Side Chains at a Nanobody Interface with an AraC Effector-Binding Domain

An arginine, long and positively charged, sits beside an isoleucine in one of the helices at this site on the target, an AraC effector-binding domain-containing protein. The site also includes a methionine-bearing loop and several tyrosines and glutamates.

Target sequence: MSYLLQIVEAEEQPVLSVKTTTSIRDMPDVVGRVYGSIVNHIVQKGGKPIGPAFIAYYNMDMENLIVEIGFPIAGEIEGKGEIVSRSIPAGKRATGFHKGPYGEIGPVYEQLTKFVSEKGYEPTGVVYEYYYNSPNEVSESELLTKIEFLLK

Starting nanobody: DVQLVESGGGLVQPGGSLRLSCAASGFTIYYAIMGWFRQAPGKEREFIGAIGRLSDYAYYADSEQGRFTISRDNSKNTLYLQMNSLRPEDTAVYYCAKLKSIFDPLEDPEDYDYWGQGTLVTVSS

A model of the two together, with the target as the first chain:
Amino acid sequence: MSYLLQIVEAEEQPVLSVKTTTSIRDMPDVVGRVYGSIVNHIVQKGGKPIGPAFIAYYNMDMENLIVEIGFPIAGEIEGKGEIVSRSIPAGKRATGFHKGPYGEIGPVYEQLTKFVSEKGYEPTGVVYEYYYNSPNEVSESELLTKIEFLLK
Amino acid sequence: DVQLVESGGGLVQPGGSLRLSCAASGFTIYYAIMGWFRQAPGKEREFIGAIGRLSDYAYYADSEQGRFTISRDNSKNTLYLQMNSLRPEDTAVYYCAKLKSIFDPLEDPEDYDYWGQGTLVTVSS
Repeated sequence: MSYLLQIVEAEEQPVLSVKTTTSIRDMPDVVGRVYGSIVNHIVQKGGKPIGPAFIAYYNMDMENLIVEIGFPIAGEIEGKGEIVSRSIPAGKRATGFHKGPYGEIGPVYEQLTKFVSEKGYEPTGVVYEYYYNSPNEVSESELLTKIEFLLK
Repeated sequence: DVQLVESGGGLVQPGGSLRLSCAASGFTIYYAIMGWFRQAPGKEREFIGAIGRLSDYAYYADSEQGRFTISRDNSKNTLYLQMNSLRPEDTAVYYCAKLKSIFDPLEDPEDYDYWGQGTLVTVSS
């Protein structure tokens, strides 16, 4: 189930990522390809990710979905091709954790939405999902996902 | 626990319209990707379309354009399929379903983990 609803003041976080427009139909293939490409690039530069893989959603238009797919890094690693080096901006975020199957993530979103409203904050509309493990590593009941709403 | 219950099926004349409902319990449909499928007698289950999470945007199978509209009412936790200009070929059992995750293909029935019991639509000339 979902827990640890918090408002946090986050520091700037360097990332390597690919920002792209895709469809929900193509998302599984795009995510798999992009994660592989970024990990290979980080390893070739002698580094490693310092945190979980993420997907940032800039909208929810299933035909023209604007997403950013990436990994946190410790310092700057230069981009290559479609891979860019940038930072997730410093600022306020509302965070919550989901433990369980990806299809059961809805309650955390509902709780976060209510929590943000009750605390008097306004979301920007940008949402980050962080995947701390994968189905290749653990059973579905042990999947751990963090959800972050960027706040104004 | 998760439950999906379709309703609104029945007998309709060709050219008519029908709105199917899918009442959800045990989860909030706004935060899930929901699909509509149909199964005609003697045929495989066919993808009609899906509606995305956190938005009202819907995606339709390439073969289904212009006659069907997927929507939802978040206050009633209910998914809808509006069917217009119905034809005898639309006769089928109609199902709503919940996709396992955003990492699964939309059009494959095996990637949906919860299904309703179905509602029969008969279009009779």

All structures and outcomes here are computed predictions, and real binding may differ. Residues are numbered sequentially along each chain, without an antibody numbering scheme. Each mutant is compared with the parent sequence, meaning the best design up to that point.

G52F replaces the binder's Gly52 in CDR2, whose contacts are unknown because the starting design cannot be placed reliably on the target. Is this mutant predicted to be a stronger or weaker binder than the parent sequence? Weaker. Its placement is also uncertain, so contacts cannot explain the result, and Gly52 stays.

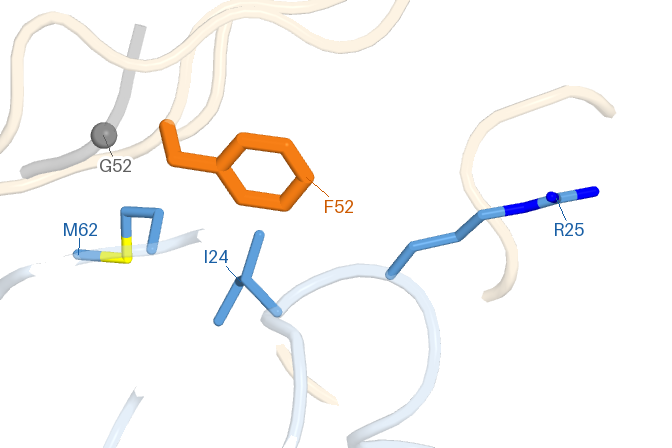
G52F is shown with the old side chain in gray, the new one in orange, and target residues Ile24, Arg25 and Met62 in blue. Here and below, any dashes link polar atoms that lie close in one sampled model; the text follows the consensus of the predictions, so the two can differ.

Y31V shrinks the binder's Tyr31 in CDR1, whose partners are likewise unknown. Would it be a step backward? Yes, predicted binding worsens. No reliable complex emerges to show why, though valine may lack the reach of the aromatic ring. Tyr31 stays.

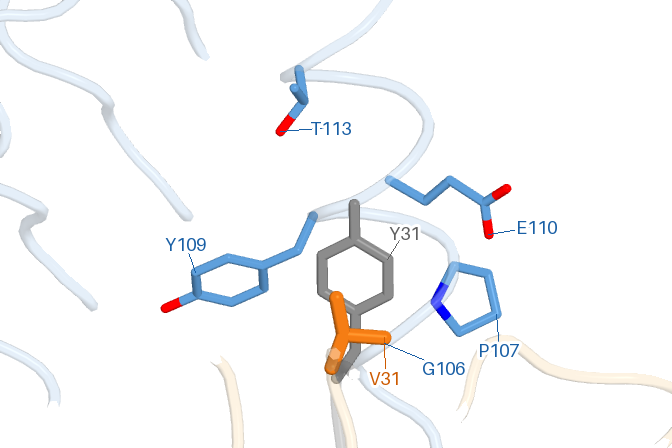
Y31V is shown with target residues Gly106, Pro107, Tyr109, Glu110 and Thr113.

L106I alters the binder's Leu106 in CDR3, also without assignable contacts. Should this be considered a gain-of-binding mutant? Yes, it is predicted to gain binding, and it becomes the parent sequence. The complex is now well defined, with Ile106 against the target's Ile24 and Arg25. Branching closer to the backbone may suit the nonpolar surface formed by that isoleucine and the arginine's carbon chain.

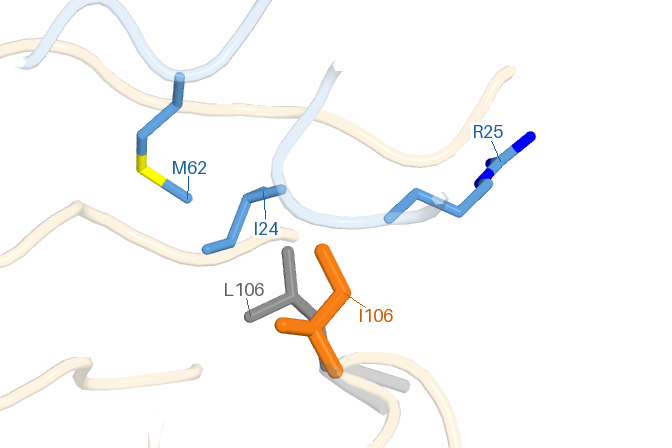
L106I is shown with target residues Ile24, Arg25 and Met62.

In Y31L + I102T, the binder gives up Tyr31, which rests on the target's Gly106, Tyr109 and Glu110, and CDR3's Ile102, which grazes the target's Pro28, Ile55, Tyr57, Glu129 and Tyr131. What is the impact on binding strength? Predicted strength decreases sharply, and the pair is dropped. The binder no longer has a reliable placement. Both substitutions remove nonpolar surface, a plausible cause, but their effects cannot be separated.

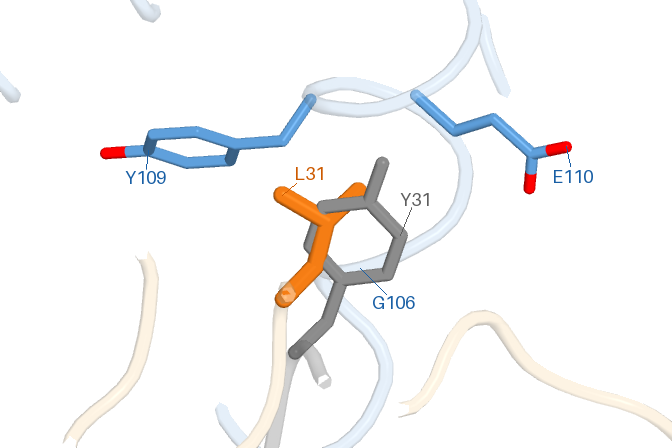
Y31L is shown with target residues Gly106, Tyr109 and Glu110.

L54M changes the binder's Leu54 in CDR2, which lies against the target's Met60 and Tyr109. Would you expect it to loosen the binder's hold? No, the modelled hold tightens, and the substitution is kept. Met54 has the same partners, so its flexible, unbranched chain may simply fit them better.

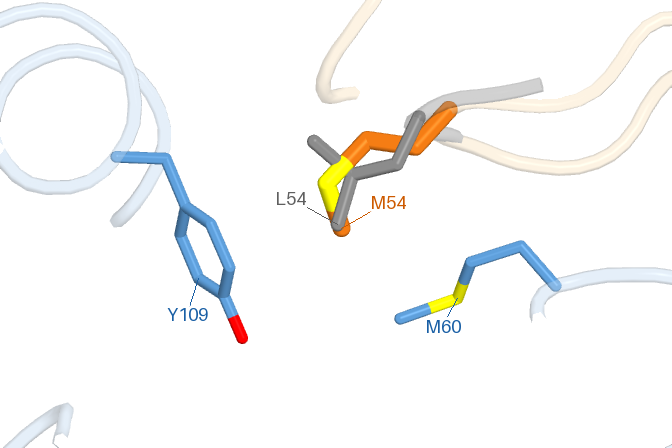
L54M is shown with target residues Met60 and Tyr109.

A58T enlarges the binder's Ala58, a CDR2 residue with no lasting target contact. Is this mutant predicted to bind more strongly or more weakly than the parent sequence? More weakly, so it is set aside. Thr58 brushes the target's Glu63, while the binder's Tyr57 and Tyr59 gain contact with the target's Met60 and Met62, respectively. These added contacts do not explain the decline.

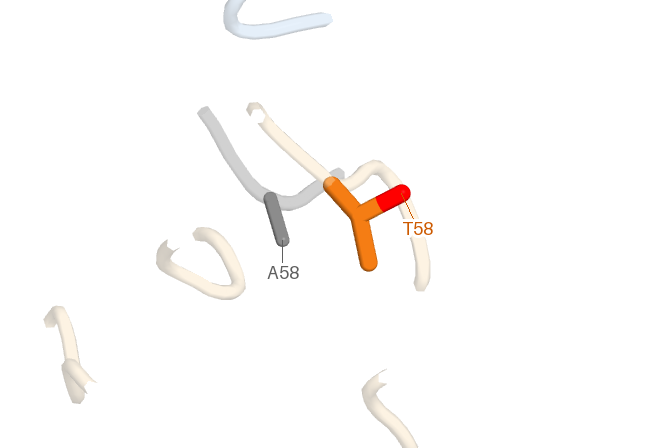
A58T is shown with no target residue close enough to be drawn.

A58T + D111G pairs that substitution with removal of the binder's Asp111 side chain in CDR3, and neither old residue steadily touches the target. Would this be a step backward? No, it is a predicted step forward, and both are kept. Thr58 skims the target's Met62 and Glu63, while Gly111 makes no lasting contact. The binder's Thr28, Ile33 and Tyr57 now meet the target's Glu110, Met62 and Met60, respectively. In exchange, its Ile33 leaves the target's Ile24, its Met54 leaves Met60, and its Arg53 loses a hydrogen bond to the target's Tyr57. Since A58T alone is unfavorable, D111G appears to make the difference, perhaps by freeing the loop or removing a negative charge.

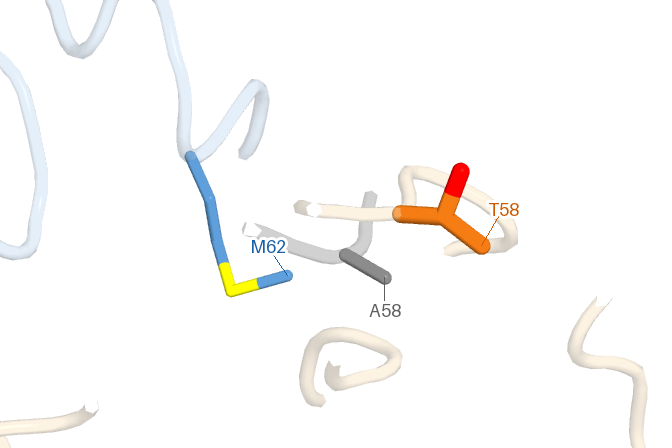
A58T is shown with target residue Met62.

I29L + P105N replaces the binder's Ile29 in CDR1 and Pro105 in CDR3, neither in sustained contact with the target. Should this count as a gain-of-binding mutant? Yes, it gains predicted binding, and both substitutions carry forward. Leu29 still has no steady partner, Asn105 lightly touches the target's Arg25 and Pro28, and the binder's Ile33 leaves the target's Met62. Removing proline may relax CDR3, but either substitution could be responsible.

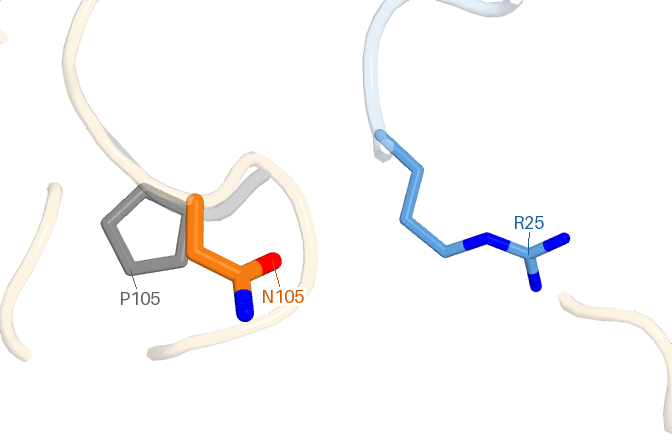
P105N is shown with target residue Arg25.

Y59W replaces the binder's Tyr59 in CDR2, which nestles against the target's Ile24, Met62 and Glu63 and hydrogen-bonds to Arg25. How is binding strength affected? It is predicted to decrease greatly, so Tyr59 stays. Trp59 spreads over the target's Ser23, Ile24, Arg25, Met62 and Glu63 without the hydrogen bond. Meanwhile the binder's Ser55, Phe103 and Ile106 lose contact with the target's Met60, Val31 and Arg25, respectively. The larger ring probably wins room at the expense of the surrounding interface.

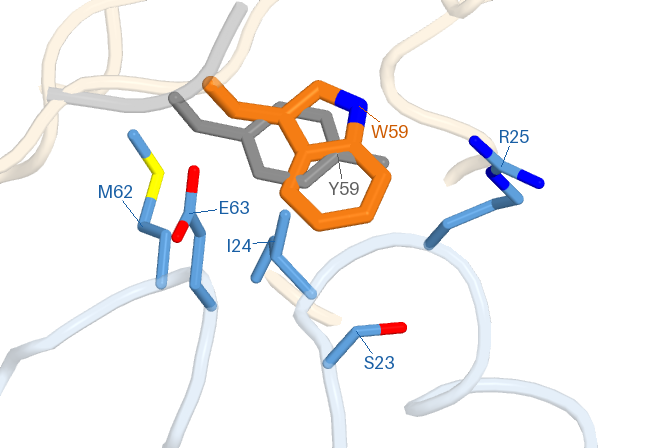
Y59W is shown with target residues Ser23, Ile24, Arg25, Met62 and Glu63.

G52E adds an acidic side chain at the binder's Gly52, which now just reaches the target's Met62. Would you expect it to loosen the hold? Yes, the modelled hold loosens markedly, and glycine is retained. Glu52 presses against the target's Met60 and Met62, while the binder's Arg53 and Ser55 come away from the target's Tyr109 and Met60, respectively. Added bulk may displace CDR2, consistent with G52F, and a charge is a poor match for methionines.

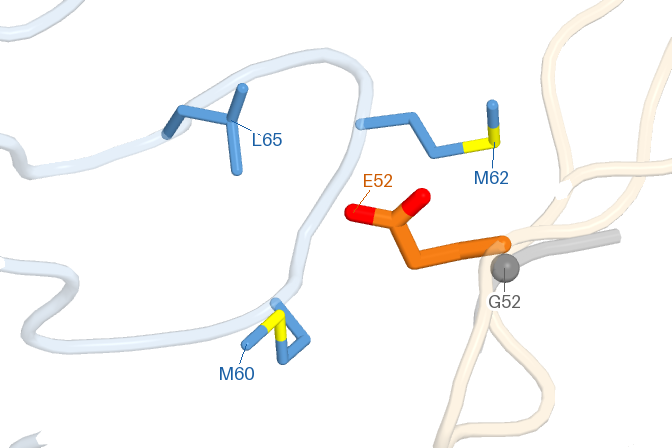
G52E is shown with target residues Met60, Met62 and Leu65.

K100R changes the binder's Lys100 in CDR3, whose backbone hydrogen-bonds to that of the target's Gly103. Is this mutant predicted to be a stronger or weaker binder than the parent sequence? Neither, it is about on par, and Lys100 stays. Arg100 keeps the backbone bond, which probably depends little on which basic side chain is present. The binder's Tyr59 loses its hydrogen bond to the target's Arg25 at no evident net cost.

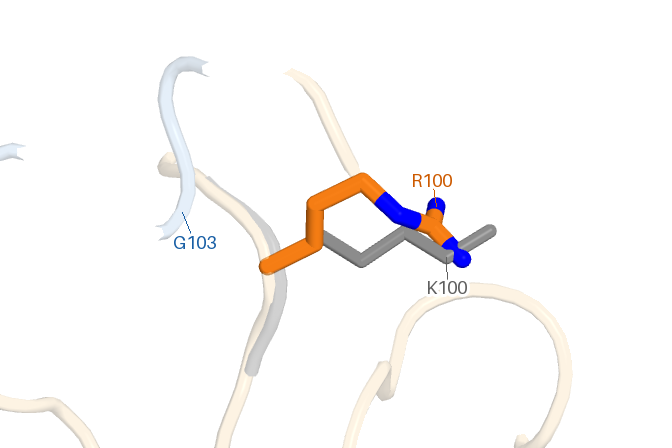
K100R is shown with target residue Gly103.

I106L + G111D restores two starting residues, replacing the binder's Ile106, which leans on the target's Ile24 and Arg25, and its Gly111, which has no steady partner. Would this be a step backward? Yes, predicted binding worsens greatly, and the pair is discarded. Leu106 touches the target's Ile24 and Met62 but not Arg25. The binder's Tyr59 leaves the target's Ile24 and Met62, and its framework Asp62 loses a salt bridge to Arg25. The binder gains contacts from Ile33 to the target's Ile24 and from Met54 and Ser55 to its Met60, the last a hydrogen bond to the backbone. Disruption around Arg25 seems to outweigh these, though neither reversal can be blamed alone.

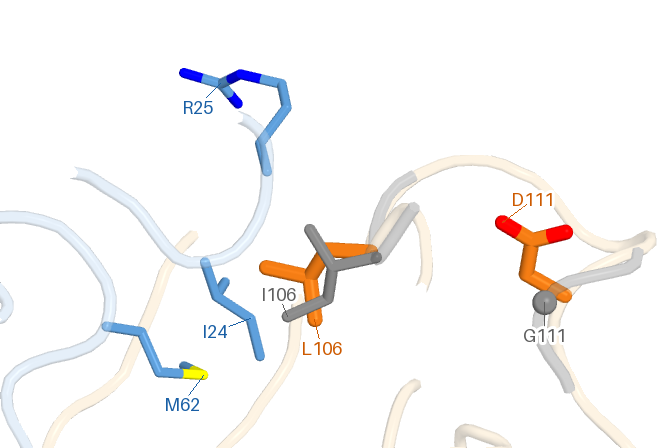
I106L + G111D is shown with target residues Ile24, Arg25 and Met62.

M54F + I106L replaces the binder's Met54, now resting on the target's Tyr109, and its Ile106, on the target's Ile24 and Arg25. Should this be considered a gain-of-binding mutant? No, the predicted loss of binding is large, and neither substitution is kept. Phe54 reaches the target's Met60 and Tyr109, but Leu106 only grazes Ile24 and Arg25. Although the binder's Ile33 gains the target's Ile24, its Thr28 loses a hydrogen bond to Glu110, and its Arg53 and Ser55 separate from the target's Tyr109 and Met60. The rigid ring may crowd CDR2, and leucine may again fit less well.

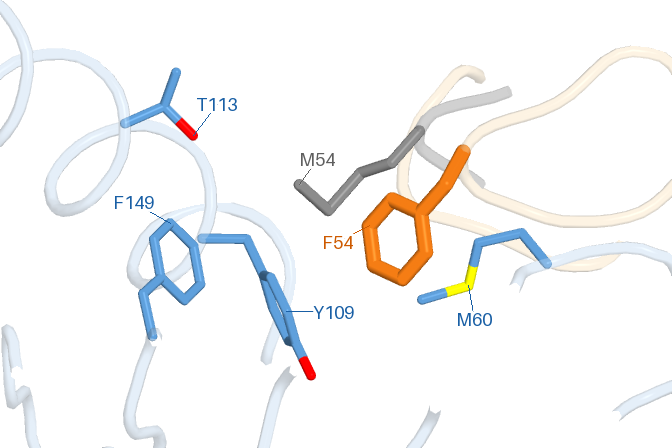
M54F is shown with target residues Met60, Tyr109, Thr113 and Phe149.

T58Y puts a ring in place of the binder's Thr58, which skims the target's Met62 and Glu63. What is the impact on binding strength? Computed strength decreases, so Thr58 stays. Tyr58 makes the same marginal contacts, which leaves the decline unexplained.

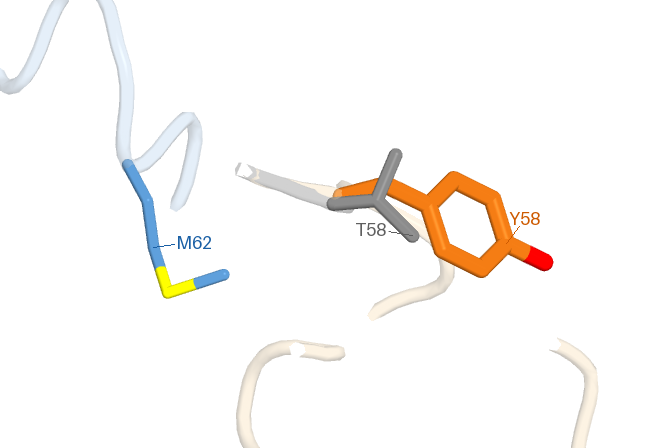
T58Y is shown with target residue Met62.

L99F enlarges the binder's Leu99, a CDR3 residue without lasting target contact. Would you expect it to loosen the hold? No, the predicted hold tightens, and Phe99 is kept. It has no steady partner on the target either, but the binder's Ile102 gains the target's Met27. The binder's Phe103 leaves the target's Val31, and its Tyr59 loses the hydrogen bond to Arg25. The benefit is probably indirect, through the shape of CDR3.

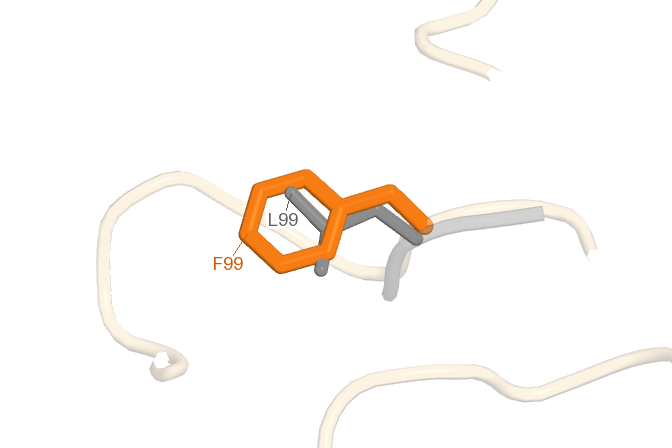
L99F is shown with no target residue near enough to be drawn.

This mutant is the best design overall. It carries I29L + L54M + A58T + L99F + P105N + L106I + D111G and is predicted to bind far better than the start, with a confidently modelled interface.

Final sequence: DVQLVESGGGLVQPGGSLRLSCAASGFTLYYAIMGWFRQAPGKEREFIGAIGRMSDYTYYADSEQGRFTISRDNSKNTLYLQMNSLRPEDTAVYYCAKFKSIFDNIEDPEGYDYWGQGTLVTVSS

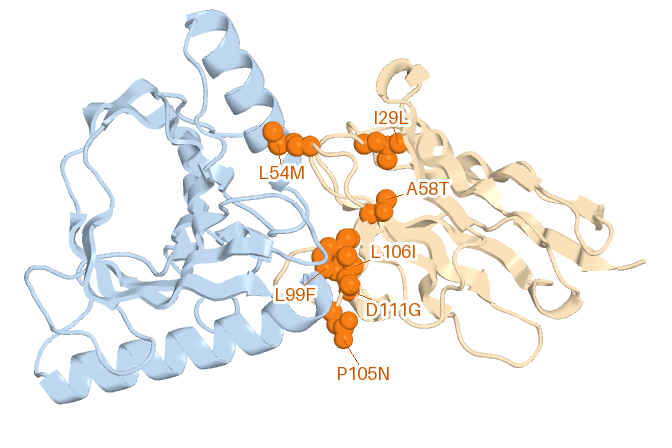
The final complex is shown with the target in pale blue, the binder in pale orange, and side chains that differ from the start as orange spheres.

The predictions favor a binder that meets the target's Ile24 and Arg25 with both nonpolar surface and negative charge. On the binder, that means isoleucine over leucine at 106, tyrosine over tryptophan at 59, and salt bridges from Asp62 and Glu107, although these acids are never varied. The binder's hydrophobic Ile102 covers the target's Ile24 and Met27, while its aromatic Phe103 lies against the target's Ile55, Tyr102 and Tyr131.

Along the target helix bearing Tyr109, the predictions favor the binder's aromatic Tyr31, with Thr28 hydrogen-bonding to the target's Glu110. Between that helix and the methionine loop, they favor glycine at binder position 52 and flexible methionine at 54. This arrangement leaves the binder's Ser55 and Tyr57 on the target's Met60, and its Arg53 against the target's Tyr109 and salt-bridged to Glu129.

Phe99 and Gly111 in the binder appear to help without steady target contact. The changes to avoid are bulk or charge at binder position 52, tyrosine at 58, a larger ring at 59 and a smaller side chain at 31. Extra contact at one position is a poor guide to predicted binding when it displaces contacts elsewhere.